Side-chain swaps in a nanobody against SKIP19

The target is the F-box protein SKIP19 from Arabidopsis thaliana.

Target sequence: MASSSSPPAAMEVGESTNWTELPPELTSAILHRLGAIEILENAQKVCRSWRRVCKDPSMWRKIDMHNLGDLDDMDYNLEIMCRHAVDRSQGGLVDIGIWYFGTVDLLNYIAHRSSNLRSLRLIRCSQITDDGFVEAVVKLPLEELELSYCSFSVESLRVVGQCCLNMKTLKLNKHPQKENDDDALAIAETMPKLRHLQLCGNGLSDTGLNAILDNCSNLEHLDLRRCFNVNLVGDLQKRCFESVKVVRHPNDSIHDIDIGSSEDEDPYDFSDIDLMSGDDDFEGYYDFSGASDFSDYDQFDF

Starting nanobody, numbered sequentially along the chain: QVQLQESGGGLVQAGGSLRLSCAASEREFKYYTMGWYRQAPGKEREFVATISRSGSTNYADSVKGRFTISRDNAKNTVYLQMNSLKPEDTAVYYCAASWGTPLEEFDFWGQGTQVTVSS

Here is the predicted structure of the unmutated complex.
Amino acid sequence: MASSSSPPAAMEVGESTNWTELPPELTSAILHRLGAIEILENAQKVCRSWRRVCKDPSMWRKIDMHNLGDLDDMDYNLEIMCRHAVDRSQGGLVDIGIWYFGTVDLLNYIAHRSSNLRSLRLIRCSQITDDGFVEAVVKLPLEELELSYCSFSVESLRVVGQCCLNMKTLKLNKHPQKENDDDALAIAETMPKLRHLQLCGNGLSDTGLNAILDNCSNLEHLDLRRCFNVNLVGDLQKRCFESVKVVRHPNDSIHDIDIGSSEDEDPYDFSDIDLMSGDDDFEGYYDFSGASDFSDYDQFDF
Amino acid sequence: QVQLQESGGGLVQAGGSLRLSCAASEREFKYYTMGWYRQAPGKEREFVATISRSGSTNYADSVKGRFTISRDNAKNTVYLQMNSLKPEDTAVYYCAASWGTPLEEFDFWGQGTQVTVSS
């Protein structure tokens, strides 16, 4: 280390900060801020002290596999790296996030080795089947689940809620959907202990929202951004604000939601949204002028 | 389960040759640094050779010029070609794998294969 962050001409042996001599607790605090890729490809190679910390199972209680989805640009395979990271946890894994590369085989690998997993986040993982997802997760003691831009059926969601009885946080993010209360009803039916619910882009109506409020009495945070079939006014608005501490409205900004790489080119919600009677390809897609981060804004400028 | 399985050990006369193989299963090891270590009776386990993800090799001084490590990623296998064997090379030989530079702490170890060099 004393050499890795210094210029070659500043090779003053032992005179700068000697990272090899930090107490393990301080080294651990520094390294806990890094994702799995940075640890395995860089940090563990710095010195023997850092490698020991990076191999300690306590470093691997949470695994963050965030990436930009440009999988072909790497000289390693993220799925294989993730299995290695899970091995390092030695059964102590409690939180894992996977973007893009998730597979049924990887989920099974995680589930067989991580009996105390409390939080699973899957973002843009299109290769996982409903049956594979359900089989892997129904025996896990999940309290937090994120499924963002994944294609799981409502039946899979219902089974997970029926089997994971302590669900406290659900993030189920989608591109804006046609009116459909199936997800909301499944949530209301199976997840009464929820404290945090994010349904960005969900097709639920006022009916589905009332079902959630009826059955999820512990709800503290409710995020309805891009839920364009909810009309949050009158009695429903009053009910939400009296029951829930934090409510995000359908037209609130989505600047803090991970939308993937630089541009989100998923077009399927444009073809499925019938907000206008007109037949303009770029102008028929309309919610209110407040949807500033939506690609429909470009259509609106035509 | 991830497994490293050595083979090719045995009894050979001094001056002879052996080729050890280490087949990996359940995971592609082409992204790993692979290595060979050995342990003679009553001695500590000692480094023999490594080969990095990119193919760079490193050898213990005691085996340079006589041993060659190589890998075949398509077969998920690493090899140790041992020439000009001496009685001092008698040991159990272990295959090992590490993500990145091992710094003496490999992630996976094989069960070992016995090499005995008779005078």
């Amino acid at each position: 280390m004393a050499s890795s962050s210094s210029p070659p001409a500043a090779m003053e042996v032992g005179e700068s900060t000697n990272w090899t001599e930090l107490p393990p607790e301080l080294t651990s605090a520094i390294l806990h801020r890094l994702g799995a890729i940075e640890i395995l490809e860089n940090a563990q190679k710095v010195c023997r002290s850092w490698r020991r910390v990076c191999k300690d199972p306590s470093m691997w209680r949470k695994i963050d596999m965030h990436n930009l989805g440009d999988l072909d640009d790497m000289d390693y395979n993220l799925e294989i790296m993730c299995r290695h990271a899970v091995d390092r946890s030695q059964g102590g894994l409690v939180d894992i996030g996977i973007w893009y590369f998730g597979t049924v085989d990887l989920l099974n690998y995680i589930a067989h080795r991580s009996s105390n997993l409390r939080s699973l986040r899957l973002i843009r993982c299109s290769q996982i089947t409903d049956d594979g997802f359900v089989e892997a997760v129904v025996k896990l003691p999940l309290e937090e689940l994120e499924l963002s831009y994944c294609s799981f059926s409502v039946e899979s969601l219902r089974v997970v809620g029926q089997c994971c009885l302590n669900m406290k946080t659900l993030k189920l993010n989608k591109h804006p959907q046609k009116e459909n209360d199936d997800d909301a009803l499944a949530i209301a039916e199976t997840m009464p202990k929820l404290r945090h619910l994010q349904l960005c882009g969900n097709g639920l109506s006022d009916t589905g929202l009332n079902a959630i409020l009826d059955n999820c009495s512990n709800l503290e945070h409710l995020d309805l951004r891009r839920c364009f079939n909810v009309n949050l006014v009158g009695d429903l608005q009053k009910r939400c604000f009296e029951s829930v501490k934090v409510v995000r409205h359908p037209n609130d900004s989505i600047h803090d939601i991970d939308i993937g790489s630089s541009e989100d080119e998923d077009p399927y919600d444009f073809s499925d949204i019938d907000l206008m009677s007109g037949d303009d390809d770029f102008e028929g897609y309309y919610d209110f002028s407040g949807a500033s981060d939506f690609s429909d804004y470009d259509q609106f400028d035509f | 389960q991830v497994q490293l399985q050595e083979s090719g050990g045995g009894l050979v006369q001094a001056g002879g040759s052996l080729r050890l193989s280490c087949a990996a299963s359940e995971r592609e090891f082409k992204y790993y640094t692979m290595g060979w270590y050995r342990q003679a009776p009553g001695k500590e386990r000692e480094f023999v050779a490594t080969i990095s993800r990119s193919g760079s090799t490193n050898y213990a001084d005691s085996v340079k010029g006589r041993f060659t490590i190589s890998r075949d990623n398509a077969k998920n296998t690493v090899y140790l070609q041992m020439n000009s064997l001496k009685p001092e090379d008698t040991a159990v030989y272990y295959c090992a794998a590490s993500w990145g530079t091992p710094l003496e702490e490999f992630d996976f170890w094989g069960q070992g294969t016995q090499v005995t060099v008779s005078s």

All structures and binding outcomes here are computational predictions, and none comes from an assay.

The first mutant swaps E to S at position 105, in the binder's CDR3 loop. E105 makes backbone hydrogen bonds with target R51 and K55, plus a salt bridge to K55. This swap is expected to weaken the complex greatly. No reliable bound arrangement emerges, perhaps because serine offers no negative charge to this basic patch. E105 stays.

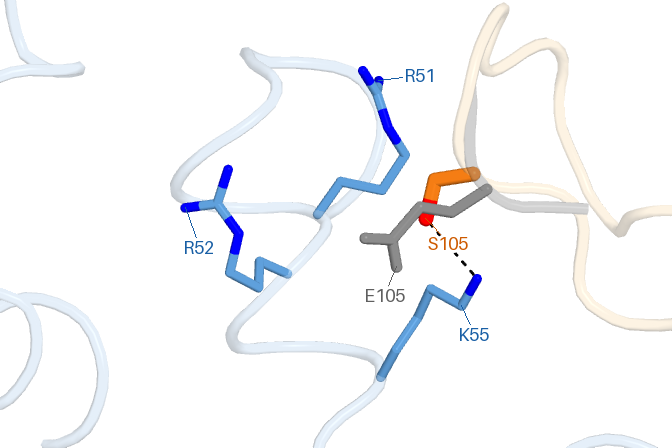
E to S at position 105, with the old side chain gray, the new one orange, and target R51, R52 and K55 blue. In every panel, a dashed line is a polar contact in that particular model; the description keeps to bonds found in a majority of the models.

Next comes W to I at position 99, also in CDR3. W99 lies against target L40, Y76, I80, M81 and H84, hydrogen-bonds to E41, and has a backbone hydrogen bond with Q44. Binding is predicted to fall sharply. The binder cannot be placed with confidence. Isoleucine is hydrophobic, but probably too small to cover this surface, and it lacks the indole's hydrogen-bond donor.

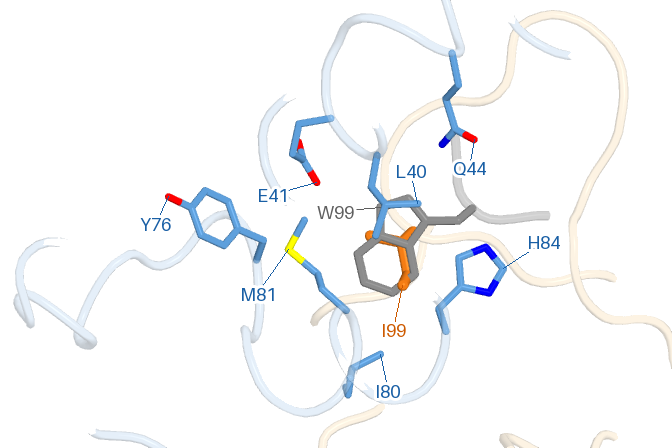
W to I at position 99, among target L40, E41, Y76, I80, M81 and H84.

In CDR2, R to H at position 53 replaces an arginine that forms salt bridges with target E41 and D75. This binder is a far weaker predicted hit than the running best. Its placement becomes uncertain, plausibly because histidine, shorter and mostly uncharged, is a poor partner for those acids.

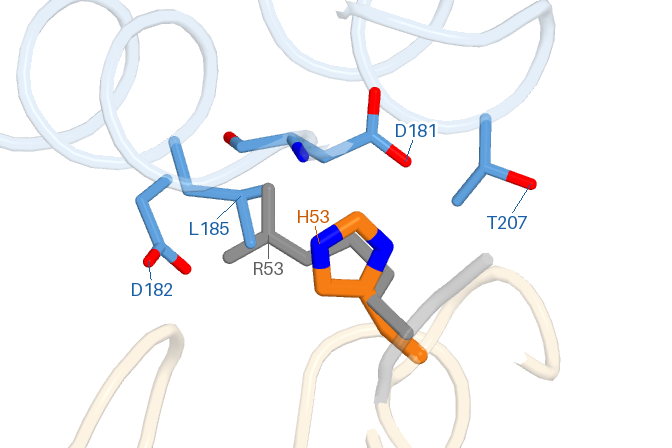
R to H at position 53, with the old binder overlaid on the new pose and target D181, D182, L185 and T207 drawn.

In CDR1, E to Q at position 28 alters a residue resting against target I80. In summary, the prediction is a large setback. No dependable complex results. Glutamine keeps roughly the same shape, so charge may matter, but the contact with I80 does not explain the loss.

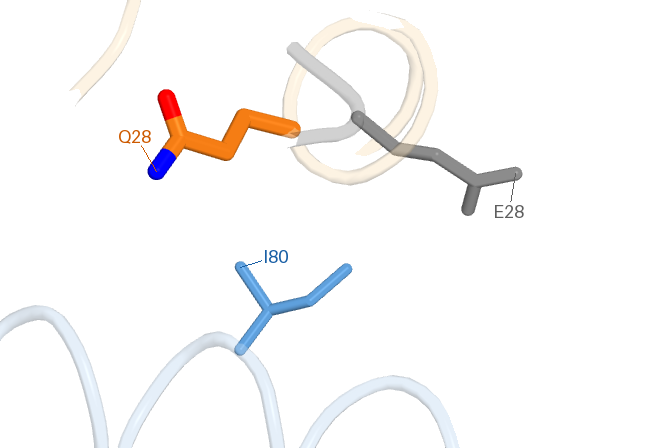
E to Q at position 28, beside target I80.

E to W at position 105 returns to the binder glutamate that engages target R51 and K55. The swap is expected to leave the complex much weaker. There is no trustworthy pose to inspect, but a large aromatic fares as poorly as serine, suggesting that the missing charge is the shared problem. The starting design remains the running best.

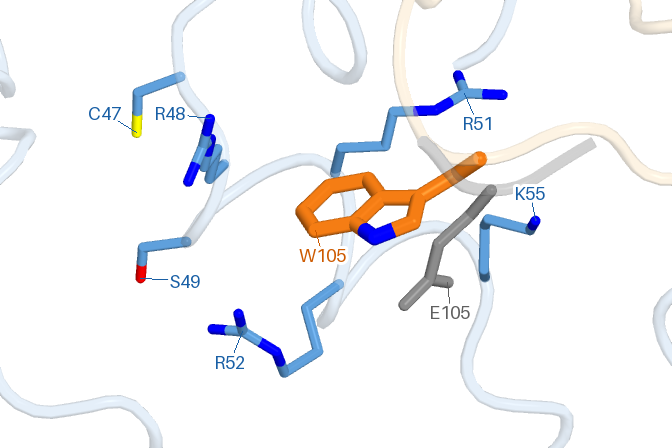
E to W at position 105, with target C47, R48, R51, R52 and K55.

E to D at position 105 shortens that same side chain, the salt-bridge partner of target K55, by one carbon. Here the model expects binding to rise. D105 keeps the salt bridge and the backbone hydrogen bonds with target R51 and K55, and now also nestles against K55. The shorter acid probably holds the charge in a snugger fit. D105 is carried forward.

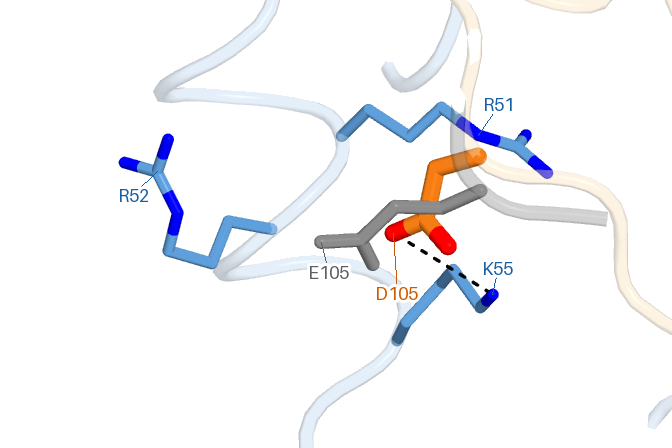
E to D at position 105, with target R51, R52 and K55.

G to S at position 100 adds a side chain to a CDR3 residue that only grazes target Q44 and K45. The mutant is a slightly weaker predicted hit than the running best. S100 leans on target Q44 and hydrogen-bonds to R51. Elsewhere, binder R53 gains packing with target D75 and binder E104 a backbone hydrogen bond with target R51, while binder Y31 and L103 lose their packing with target D75 and C47, respectively. The rearrangement may cost a little more than it returns, and G100 stays.

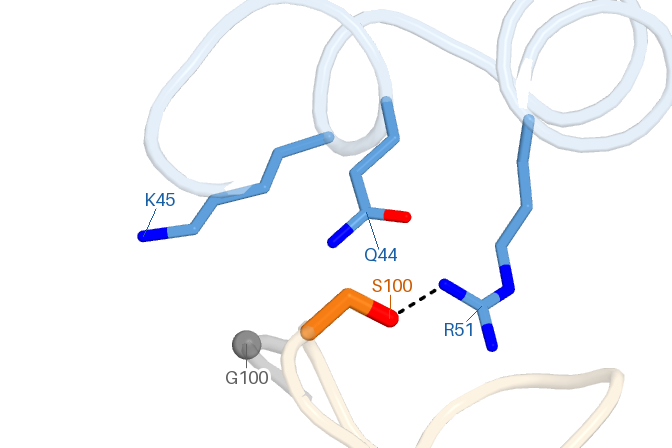
G to S at position 100, with target Q44, K45 and R51.

G to H at position 100 puts a ring where the glycine skims target Q44 and K45. The computed result is a major setback. No convincing bound pose appears, and the ring may simply be too bulky this close to the target helix.

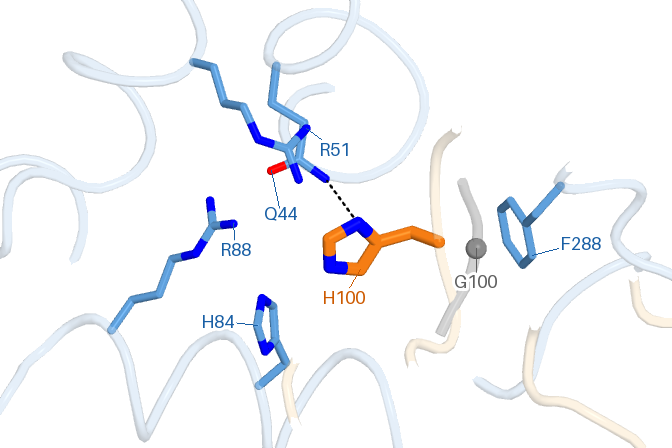
G to H at position 100, with the old binder overlaid on the new pose and target Q44, R51, H84, R88 and F288 drawn.

D to Y at position 105 replaces the aspartate that pairs with target K55 and has backbone hydrogen bonds with R51 and K55. This is expected to weaken the complex severely. The binder's position is left unresolved. Like serine and tryptophan, tyrosine is uncharged, which supports a preference for an acid here.

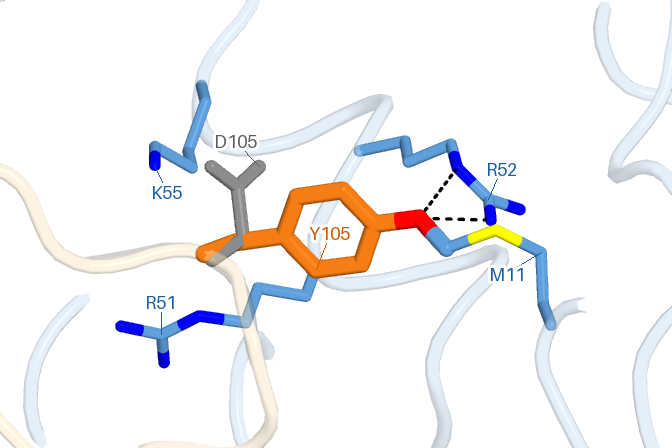
D to Y at position 105, with the old binder overlaid on the new pose and target M11, R51, R52 and K55 drawn.

G to T at position 100 again changes the glycine lying lightly against target Q44 and K45. Predicted binding falls steeply. No reliable contacts can be read. Since serine costs only a little, threonine's extra methyl group, branching next to the backbone, may crowd the site or strain the loop.

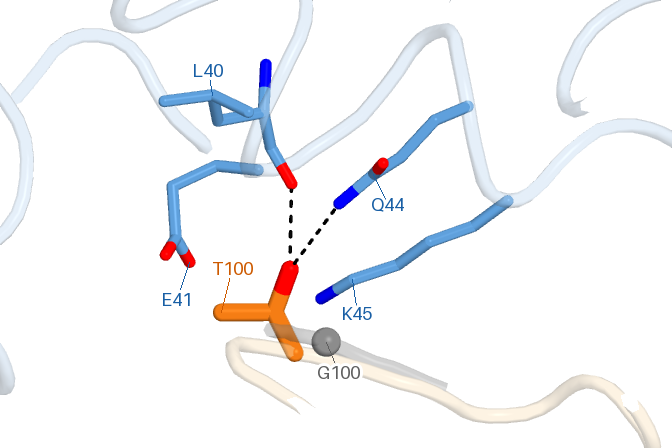
G to T at position 100, with target L40, E41, Q44 and K45.

G to D at position 100 brings an acid to the same glancing contact with target Q44 and K45. This binder is a stronger predicted hit than the running best. D100 itself only brushes target L40, Q44 and K45. However, binder T101 and L103 gain packing against target R51, and binder P102 against target K45, while binder W99 loses its backbone hydrogen bond with target Q44. Aspartate is compact and unbranched at its first side-chain carbon, so it may fit as serine does while its charge draws the loop toward the basic surface. D100 is kept.

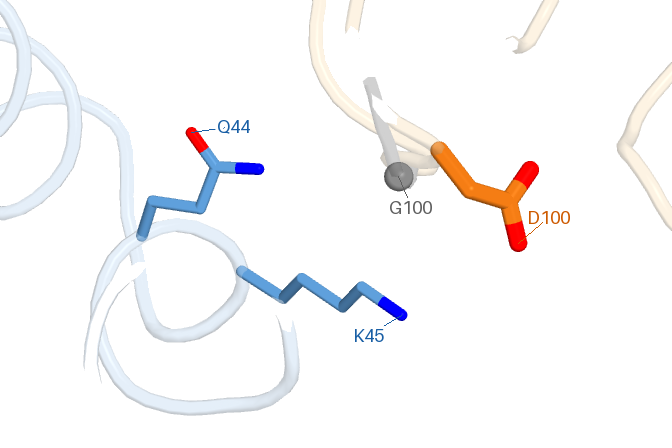
G to D at position 100, with target Q44 and K45.

Nearby in CDR3, S to D at position 98 replaces a serine that hydrogen-bonds to target R51. The prediction amounts to an improvement. D98 forms salt bridges with target R51, K55 and R88 and a hydrogen bond with H84. In exchange, binder D105 and D107 lose their salt bridges to target K55 and R51, respectively, and binder F106 loses its backbone hydrogen bond with target K55. An acid placed centrally in this basic cluster apparently outweighs those losses. D98 joins the running best.

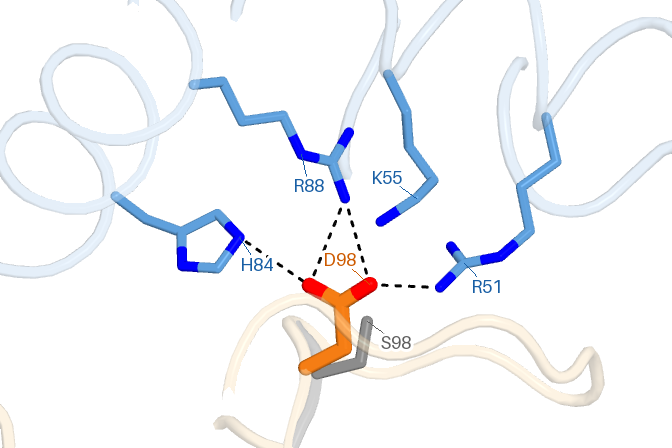
S to D at position 98, with the old binder overlaid on the new pose and target R51, K55, H84 and R88 drawn.

Y to N at position 31 removes a CDR1 ring that lies across target D75, Y76, N77 and I80. The complex is expected to stay about as strong. N31 hydrogen-bonds to the backbone of target D75 and N77 and still touches Y76, while binder R53 comes close to the like-charged target K45. The new polar contacts may roughly offset that repulsion and the lost packing. Y31 stays.

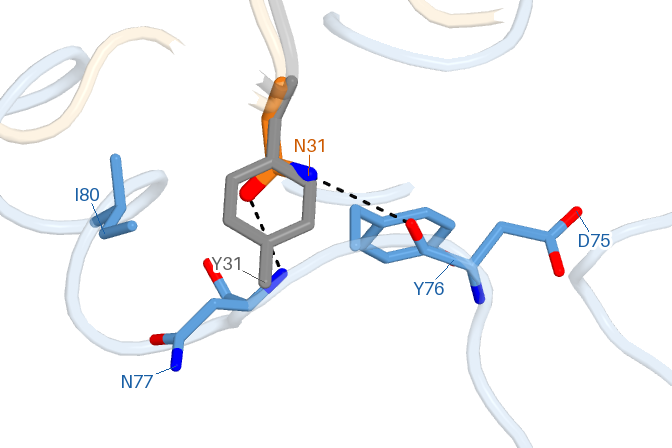
Y to N at position 31, with target D75, Y76, N77 and I80.

N to V at position 58 changes a CDR2 residue with no consistent contact with the target. The model expects binding to hold. Valine makes no lasting contact either, which probably explains the indifference. N58 is retained.

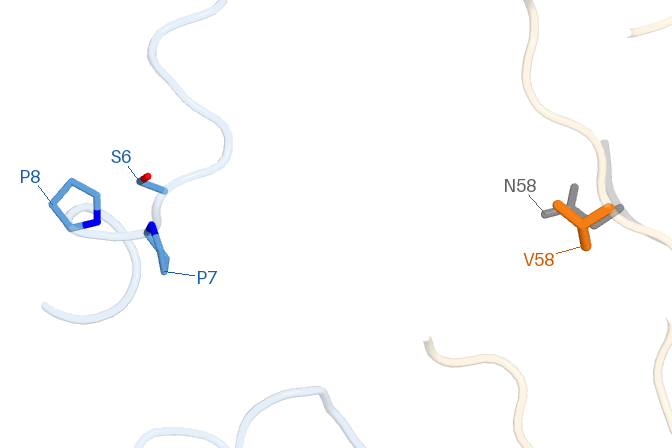
N to V at position 58, with target S6, P7 and P8.

F to H at position 108 exchanges a CDR3 ring that sits against target H84 and D87. The predicted hit is comparable to the running best. H108 hydrogen-bonds to both residues and still rests on D87, but no longer on H84. This looks like an even trade of packing for polar bonds, and F108 stays.

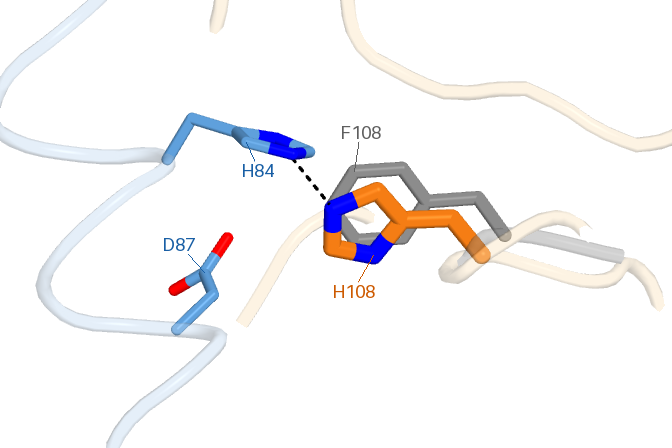
F to H at position 108, with target H84 and D87.

F to Y at position 108 adds a hydroxyl to that same ring beside target H84 and D87. The computed outcome is a slight improvement. Y108 keeps the packing and hydrogen-bonds to both residues, seemingly combining what phenylalanine and histidine each offer. Farther away, binder E26 gains a salt bridge with target R83 and packing with Y109, and binder R53 regains a salt bridge with target D75. Y108 is carried forward.

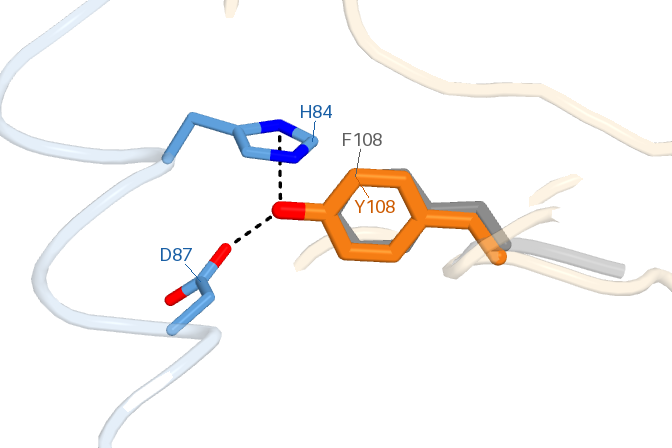
F to Y at position 108, with target H84 and D87.

W to M at position 99 puts a flexible chain in place of the indole that covers target L40, Y76, I80, M81 and H84 and hydrogen-bonds to E41. This swap is expected to weaken the complex greatly. No credible pose is found. As with isoleucine, hydrophobicity alone seems insufficient without the broad ring and its hydrogen bond. W99 stays.

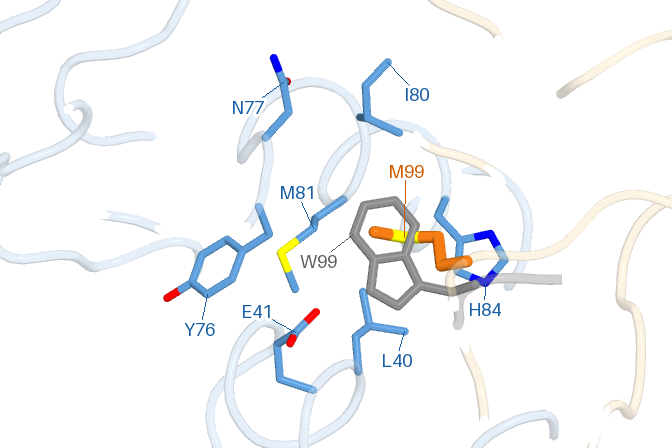
W to M at position 99, among target L40, E41, Y76, I80, M81 and H84.

The overall best design carries S to D at position 98, G to D at position 100, E to D at position 105 and F to Y at position 108. It is predicted to bind far better than the start, with a confidently modelled interface.

Final sequence: QVQLQESGGGLVQAGGSLRLSCAASEREFKYYTMGWYRQAPGKEREFVATISRSGSTNYADSVKGRFTISRDNAKNTVYLQMNSLKPEDTAVYYCAADWDTPLEDFDYWGQGTQVTVSS

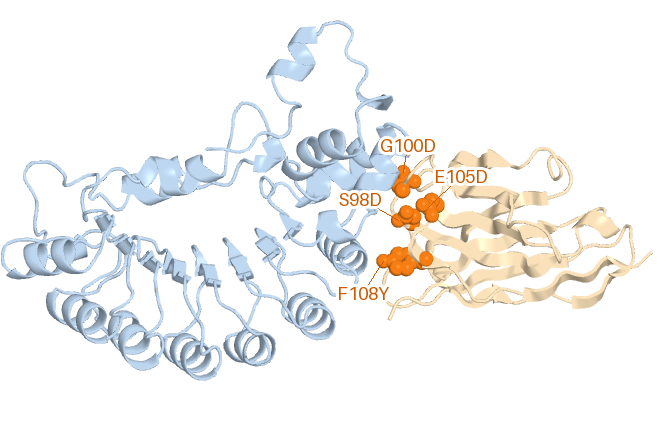
The whole final complex, with the target pale blue, the binder pale orange, and side chains that differ from the start as orange spheres.

Against SKIP19, the predictions favor an acidic CDR3 facing the target's basic K45, R48, R51, K55 and R88. Aspartate is the preferred residue among those tried at binder positions 98, 100 and 105. In the final model, D98 reaches into the basic cluster, D100 forms a salt bridge with target K45, and D105 holds on through packing and backbone hydrogen bonds. Binder E104 and D107 add further salt bridges, though neither is varied.

The predictions also favor binder W99 over the largely hydrophobic patch around target L40, Y76, I80 and M81, binder R53 opposite target E41 and D75, and binder E28, for reasons the contacts leave unclear. Tyrosine has a slight edge at binder position 108, while position 31 tolerates asparagine and position 58 valine. The swaps to avoid in the binder are uncharged residues at 105, histidine or threonine at 100, smaller hydrophobic side chains at 99, and those that remove the charge at 28 or 53.